Designing a minibinder against the Ala-tRNA(Pro) deacylase of Streptococcus henryi

Here is the target: MTYLENRFGITEAAVYQLLTENGINYKVIEHHPITRVSEVNFTFEGQALKNLLLTNRKETCFYLLVTSADKEVDLKVVAGQLDSGRLHFASADLVMETLGLPVGTVSPFALLFPPEKAVKLVLDVAINQQNTLGFHPARNDKTLLLTYPDFIKLFIEQISLVKTR

And here is our 65-residue starting binder: MKLRVEIDKKGGNEYAMKIRFEDPDTETELTLLAKNIEELLEEFEEVLPAIEEVFKALLERRRRR

Co-folded model of the target and the binder:
Amino acid sequence: MTYLENRFGITEAAVYQLLTENGINYKVIEHHPITRVSEVNFTFEGQALKNLLLTNRKETCFYLLVTSADKEVDLKVVAGQLDSGRLHFASADLVMETLGLPVGTVSPFALLFPPEKAVKLVLDVAINQQNTLGFHPARNDKTLLLTYPDFIKLFIEQISLVKTR
Amino acid sequence: MKLRVEIDKKGGNEYAMKIRFEDPDTETELTLLAKNIEELLEEFEEVLPAIEEVFKALLERRRRR
């Protein structure tokens, strides 16, 4: 199954509408379904990213970390900066429960269709501000491209910055 | 809007810099950790471009009000 079932009203059309309503210019690239980073076989201008849901032991705090796809993340460093206590990667089941998306299609856009649980957007500060950023628009056979400044503008209300190592 | 920067010596060889935007439109913050003040300031210099982008986004939002 390359298409997502949207449990929280997240659809491809809703993502595009939200971007248009916010005056954000974007491009969409169509490609074969991508379920892992190793399956990327297309070229776009920008940095390949990954979106990782992090949580604490009690599962009371949630963070969606956006970082470079090839970067190793030191969860102790991230936890220290967030003052969160020990962090771990959320299981696939917890990602679906929290964001309404399978892990392979997670993107920050899920946070704009607010989950019942509060999730903070956390951006790796090392991401180059000149890069075009790519995210899945609720499906893993398309990539939506927008500029770094437009990404910040869109998420300004709840974004935090971290170093991942 | 204001940018608040606080530097604390946590004891031993640990320093923390907390960078927080004081603005009703954001909760953006960043904490840097380093073993000494020189390393902490180098870390701050590296993150300045990202901080600038947050400022630009906040200024644009105020113009729309």

The site combines a target strand, Q158 to V162, with a neighboring helix that carries Y148, I152 and K153. The binder sets its third strand against the former and its helix against the latter and the adjoining I156. Residues numbered above 65 are the target's, and the rest are the binder's unless I say otherwise.

Nothing here is measured: the structures are predictions, and every effect on binding is a computed judgment of the modelled interface. Each mutant is built on, and compared with, the best design so far, which I call the incumbent.

1. We begin with D to E at position 25 and E to D at 29. D25 only grazes I156 and E157, and E29 grazes S160 and L161. Computed binding goes down, and the model cannot place the binder with confidence. Both mutations preserve charge, and such faint contacts do not explain the loss.

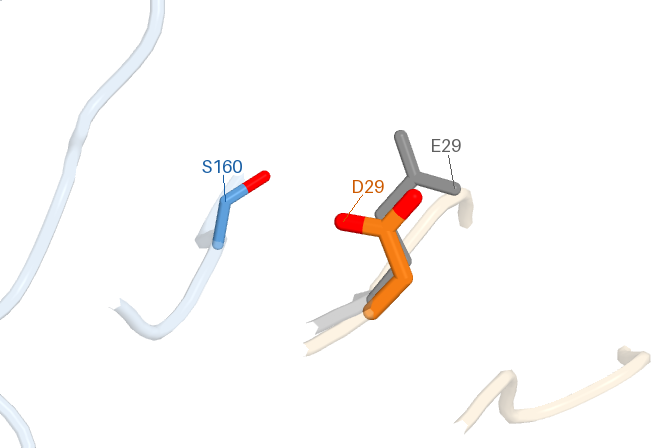
E to D at position 29 near target S160, with the old side chain gray, the new one orange and target residues blue. These views use one predicted model apiece and draw its polar contacts as dashes; some don't hold up in repeat predictions, and the text doesn't count them.

2. Next come A to S at position 57 and E to L at 60. A57 rests against I152, K153 and I156, while E60 forms a salt bridge with K153. The pair is predicted to be harmful, with no reliable pose. A hydroxyl may suit that greasy patch poorly, and leucine cannot pair with lysine's charge.

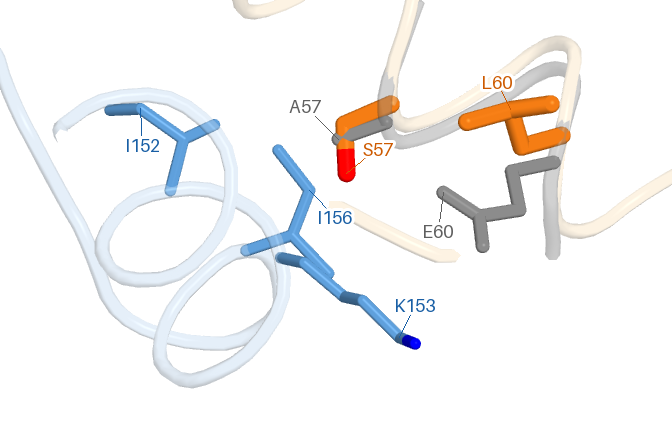
A to S at 57 and E to L at 60, with target I152, K153 and I156.

3. This mutant has E to P at position 27, L to P at 32 and E to D at 53. The original residues meet K120 (by a salt bridge), K163, and Q129 and Y148, respectively. Predicted affinity decreases sharply, and the pose is uncertain. Proline lacks a backbone NH, so I suspect it disrupts the strand.

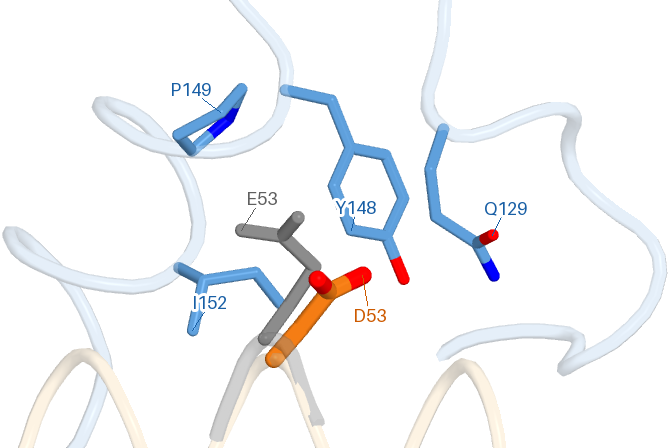
E to D at 53, with target Q129, Y148, P149 and I152.

4. Now take L to I at position 30, E to D at 53 and A to S at 57. L30 lies on L161 and V162, E53 on Q129 and Y148, and A57 on the patch around I152. These are expected to hurt badly, and no dependable complex emerges. Even conservative changes may spoil the fit when they affect strand and helix together.

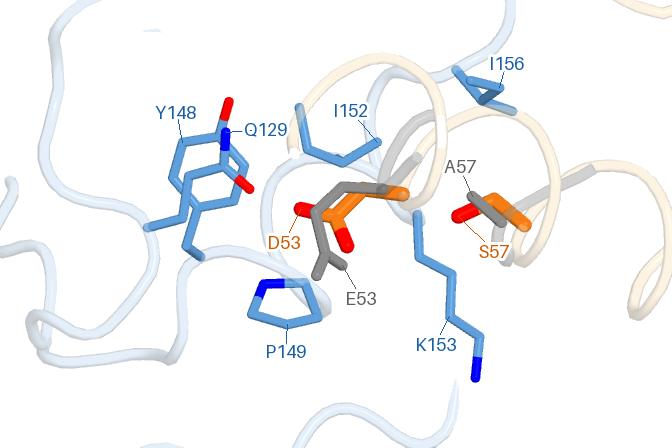
E to D at 53 and A to S at 57, with target Y148, I152, I156 and neighbors.

5. We try T to H at position 31, which touches Q81, and V to Y at 54, which touches I156. Computed binding goes down, without a trustworthy pose. Tyrosine may be too large for valine's space, though histidine could also be responsible.

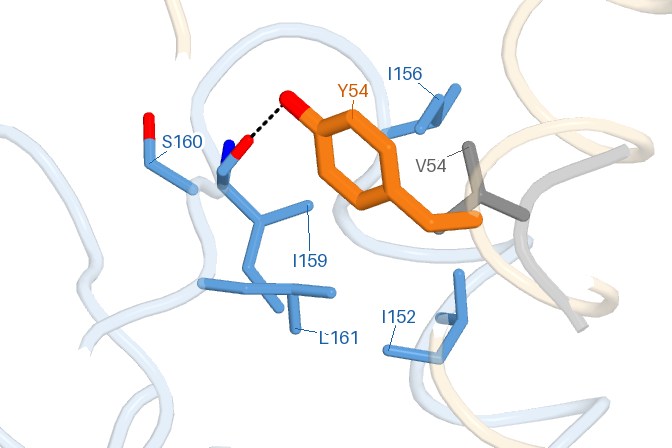
V to Y at 54, with target I152, I156, I159 and L161.

6. Here we have L to E at position 30, T to E at 31 and R to T at 64. L30 covers L161 and V162, T31 meets Q81, and R64 sits near the like-charged K153. The set is expected to reduce affinity greatly, and the placement is unreliable. The cost of burying acids against a hydrophobic strand probably outweighs any relief from repulsion.

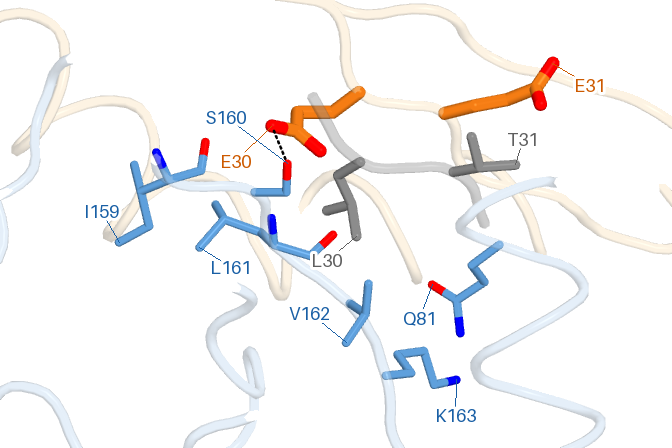
L to E at 30 and T to E at 31, with target Q81, L161 and V162.

7. Consider T to F at position 31, beside Q81, and R to H at 61, which contacts I156 and makes a salt bridge with E157. Predicted affinity increases substantially, giving a new incumbent. F31 reaches both Q81 and V162, and its backbone hydrogen-bonds to L161. H61 still touches I156 and E157, without the salt bridge. E27 gains a backbone bond to I159, while T26 and T28 lose their bonds to the target backbone. The phenyl ring plausibly anchors the paired strands, but we cannot separate its contribution from histidine's.

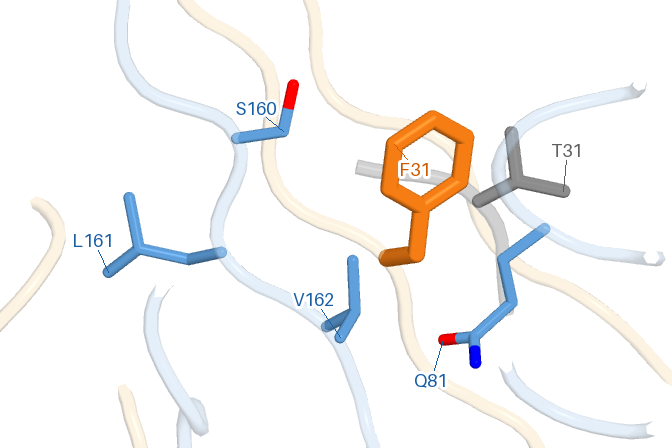
T to F at 31, with target Q81, S160, L161 and V162.

8. We move to E to W at position 27 and A to S at 50. E27 pairs its backbone with E157 and I159, and A50 brushes Q129, Y148 and L161. Computed binding goes far down, leaving no credible pose. Tryptophan may crowd the strand pairing, or serine may be too polar for its surroundings.

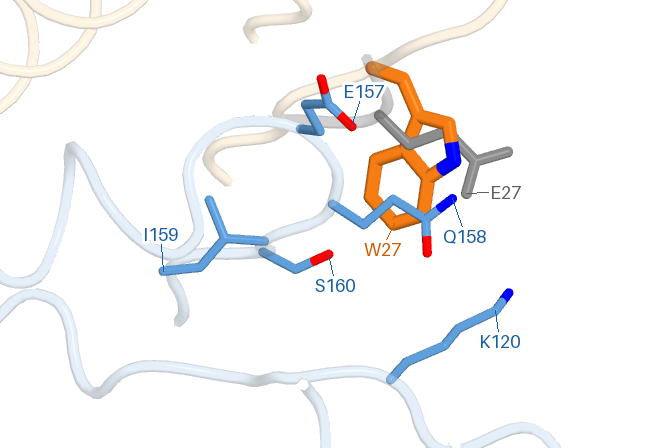
E to W at 27, with target E157, Q158 and I159.

9. The mutations are F to L at position 31, L to N at 32 and E to D at 43. F31 lies against Q81 and V162, L32 has only glancing contacts, and E43 forms a salt bridge with K163. They are predicted to be very harmful, and the model settles on no pose. Losing the ring or shortening the acid's reach could each matter.

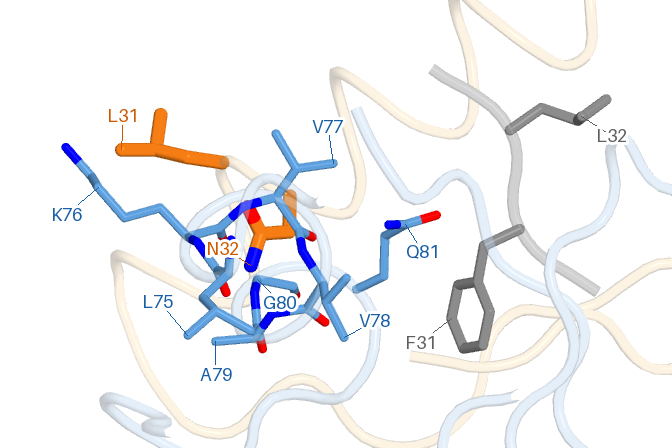
F to L at 31 and L to N at 32, laid onto the earlier design's pose, with target V77 and Q81.

10. On the helix, we make P to N at position 49 and A to Q at 50. P49 touches Q129, and A50 lies just within reach of Q129, Y148 and L161. Predicted affinity decreases steeply, with no firm placement. Polar amides may be hard to accommodate so near Y148 and L161.

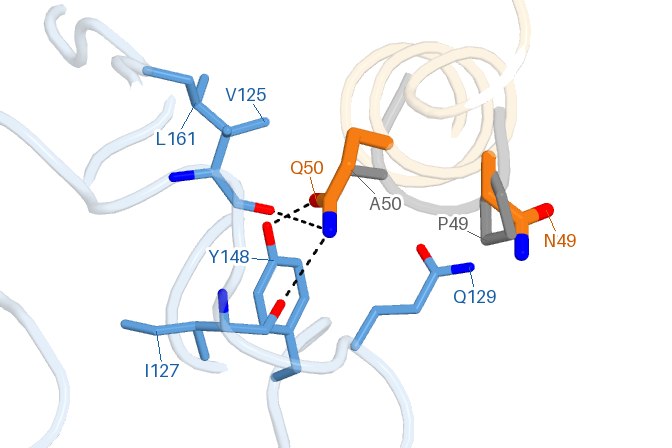
P to N at 49 and A to Q at 50, with target Q129, Y148 and L161.

11. Next are T to K at position 26, P to Y at 49 and E to W at 53. T26 contacts E157, P49 contacts Q129, and E53 contacts Y148 and P149. This is expected to hurt severely, and the pose is again doubtful. Large aromatics one turn apart may hold the helix off the target.

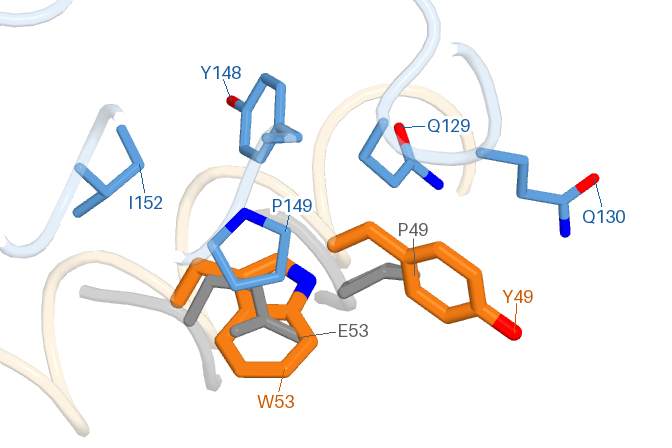
P to Y at 49 and E to W at 53, with target Q129, Y148 and P149.

12. Now come E to N at position 27, L to I at 33 and A to I at 50. E27 pairs with the target strand, L33 touches Q81 and bonds to K163 through its backbone, and A50 skims the surface near L161. The combination is expected to enhance affinity and becomes the incumbent. N27 keeps the backbone bonds, I33 keeps leucine's contacts, and I50 extends lightly toward V125 and I127. The V47–V125 and E53–Y148 contacts disappear. Removing an acid near E157 might help, but the contacts give no clear explanation.

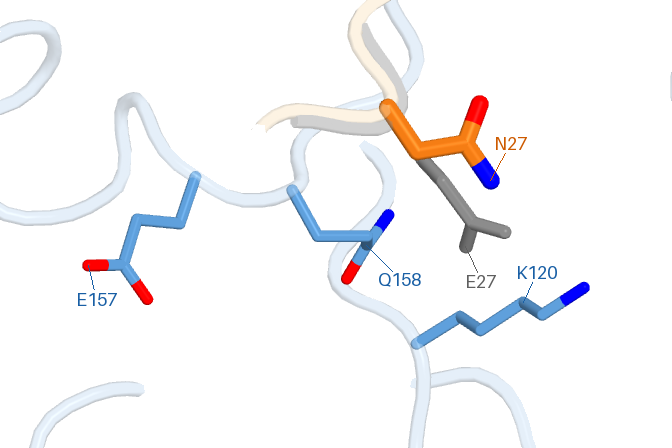
E to N at 27, with target K120, E157 and Q158.

13. We test F to T at position 31 and L to Y at 32. F31 covers Q81 and V162, while L32 hardly reaches Q81 and K163. Computed binding goes down heavily, with no secure pose. Losing the ring is a likely cause, but the starting design docks with threonine here, so tyrosine may contribute.

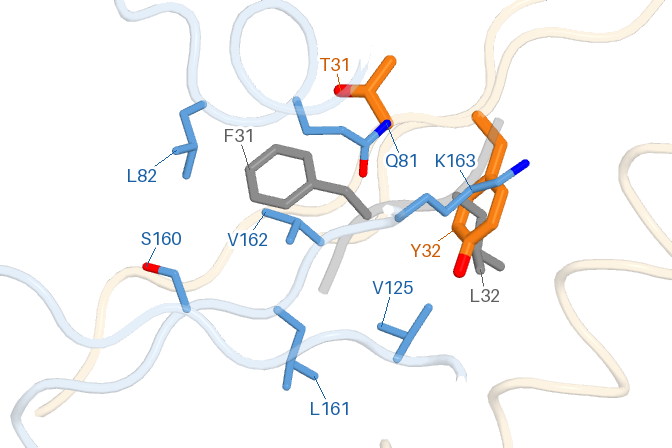
F to T at 31 and L to Y at 32, with target Q81, V162 and K163.

14. Take I to R at position 33, next to Q81 and K163, and I to V at 50, in loose contact around V125 and L161. These are predicted to be harmless but no improvement, so the incumbent stays. R33 leans on V77 and K163 and hydrogen-bonds to the R165 backbone, while V50 no longer reaches V125 or I127. Arginine's new contacts may make up for those lost.

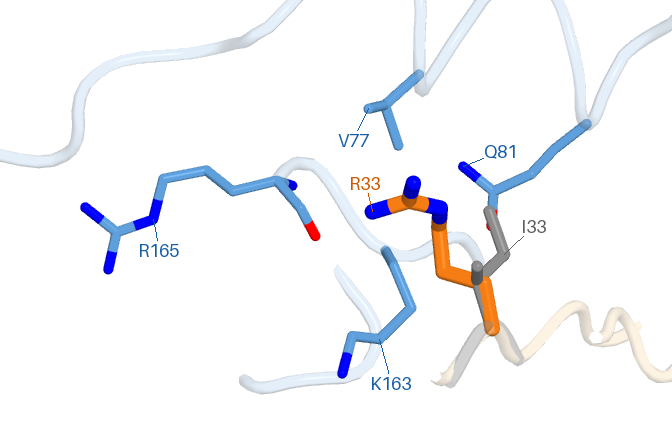
I to R at 33, with target V77, Q81, K163 and R165.

15. This mutant carries L to K at position 32, L to N at 58 and E to S at 60. L32 grazes K163, L58 presses on I156, and E60 pairs with K153. Predicted affinity decreases dramatically, and the docking is uncertain. Charge repulsion near K163, lost hydrophobic cover and a missing salt bridge are all plausible causes.

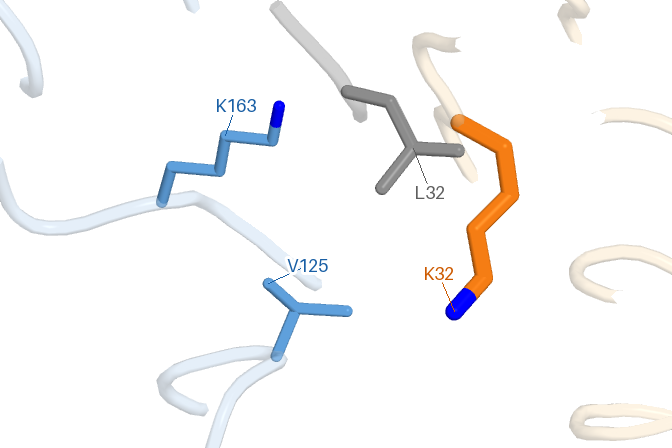
L to K at 32, with target V125 and K163.

16. We make E to Q at position 53, on P149, and R to M at 64, which just brushes the target's N22. Computed binding is essentially unchanged, and we keep the incumbent. Q53 still touches P149, and M64 finds no lasting partner. Neither original charge appears important.

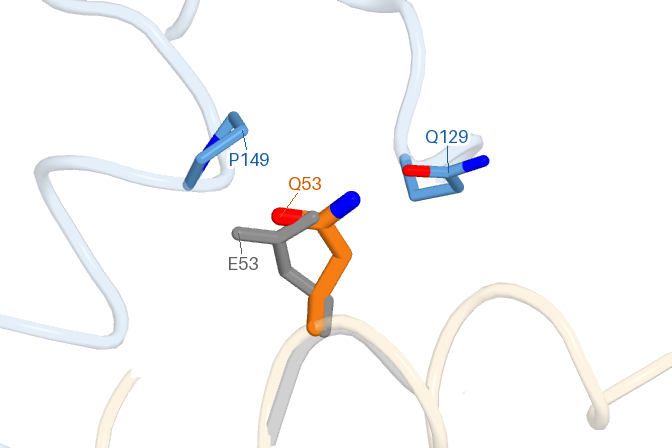
E to Q at 53, with target Q129 and P149.

17. Here are F to Y at position 31, against Q81 and V162, and H to N at 61, against I156 and E157. The pair is predicted to be strongly harmful, with no convincing pose. There may be no room for tyrosine's hydroxyl, or asparagine may cover I156 too poorly.

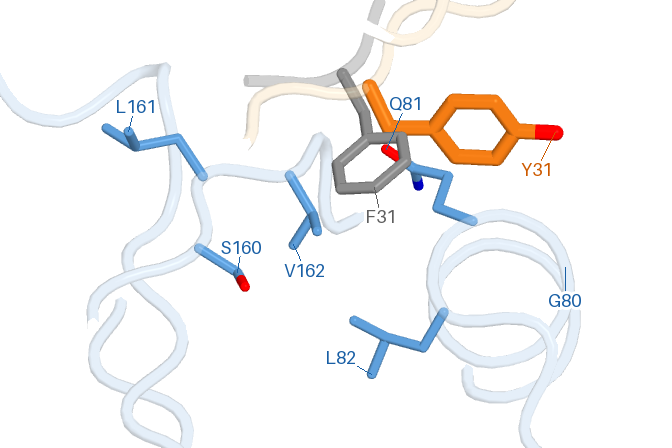
F to Y at 31, with target Q81, L161 and V162.

18. Consider T to V at position 26, touching E157, and E to I at 53, touching P149. They are expected to help, and this mutant takes over as incumbent. I53 nestles among Q129, Y148, P149 and I152, whereas V26 only skims I156 and E157. T28 regains its bond to the I159 backbone as N27 loses its own. Since glutamine at 53 changes little in mutant 16, the gain probably reflects hydrophobic packing more than charge removal, though V26 may share the credit.

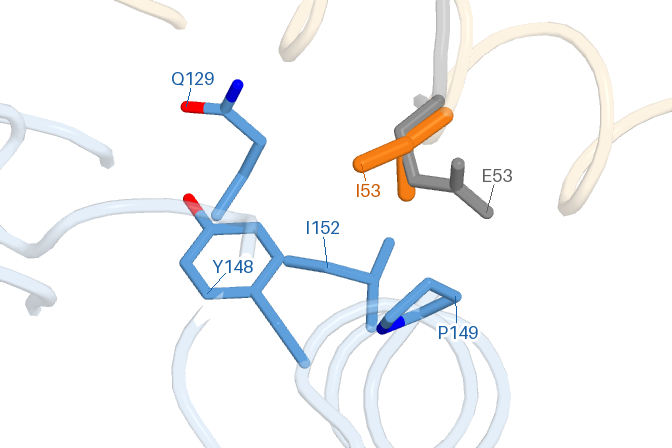
E to I at 53, with target Q129, Y148, P149 and I152.

19. We try V to E at position 26, close to I156 and E157, and I to V at 33, which touches Q81 and bonds to K163. Computed binding goes down by a wide margin. E26 now sits against the like-charged E157, and V33 keeps the K163 bond but leaves Q81. H61 gains a hydrogen bond to E157, but N27, T28 and E29 each lose one to the target backbone. Repulsion plausibly peels this end of the strand away.

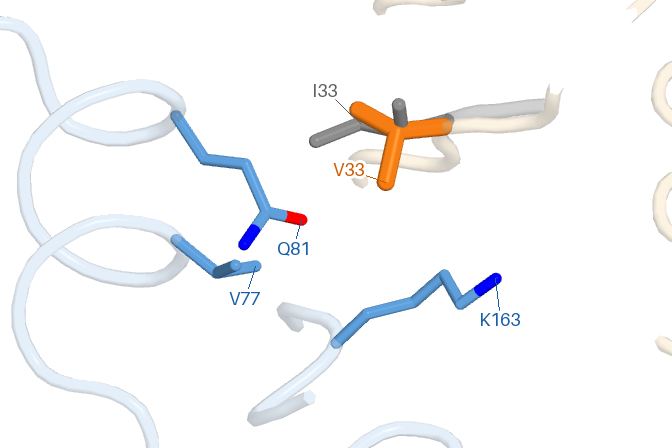
I to V at 33, with target V77, Q81 and K163.

The best design overall is mutant 18, which accumulates the mutations of 7, 12 and 18. Its modelled interface is confident, and its predicted binding is far better than at the start.

Its sequence is: MKLRVEIDKKGGNEYAMKIRFEDPDVNTELFLIAKNIEELLEEFEEVLPIIEIVFKALLEHRRRR

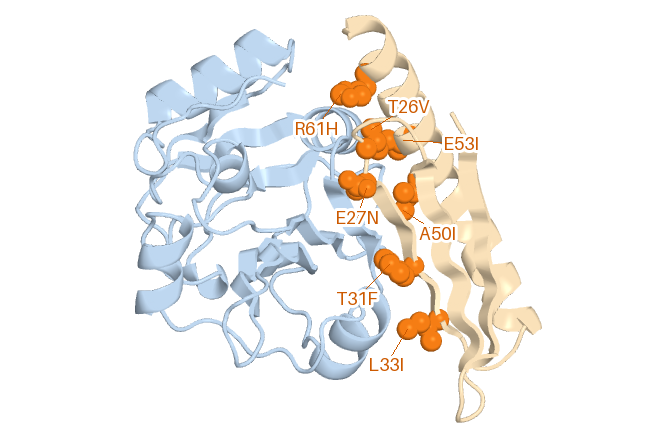
The final complex, with the target pale blue, the binder pale orange and side chains that differ from the start as orange spheres.

So what does this target want? Remembering that every mutation comes with companions, the predictions favor a binder strand, positions 27 to 33, hydrogen-bonded along the target from E157 to K163. They favor leucine at 30 over V125 and L161, and phenylalanine at 31 against Q81 and V162. On the helix, they favor proline at 49 and compact hydrophobic residues at 50, 53, 54, 57 and 58, facing the surface from Q129 and Y148 to I156. Histidine at 61 lies on I156 and E157, and glutamates at 43 and 60 pair with K163 and K153. Position 64 looks tolerant, and 33 accepts arginine.

The predictions argue against proline in the strand, an acid at 26 beside E157, polar residues on the hydrophobic contacts, and large aromatics at 49, 53 or 54. They also suggest keeping L32, despite its faint contacts, since every mutant that replaces it fares much worse.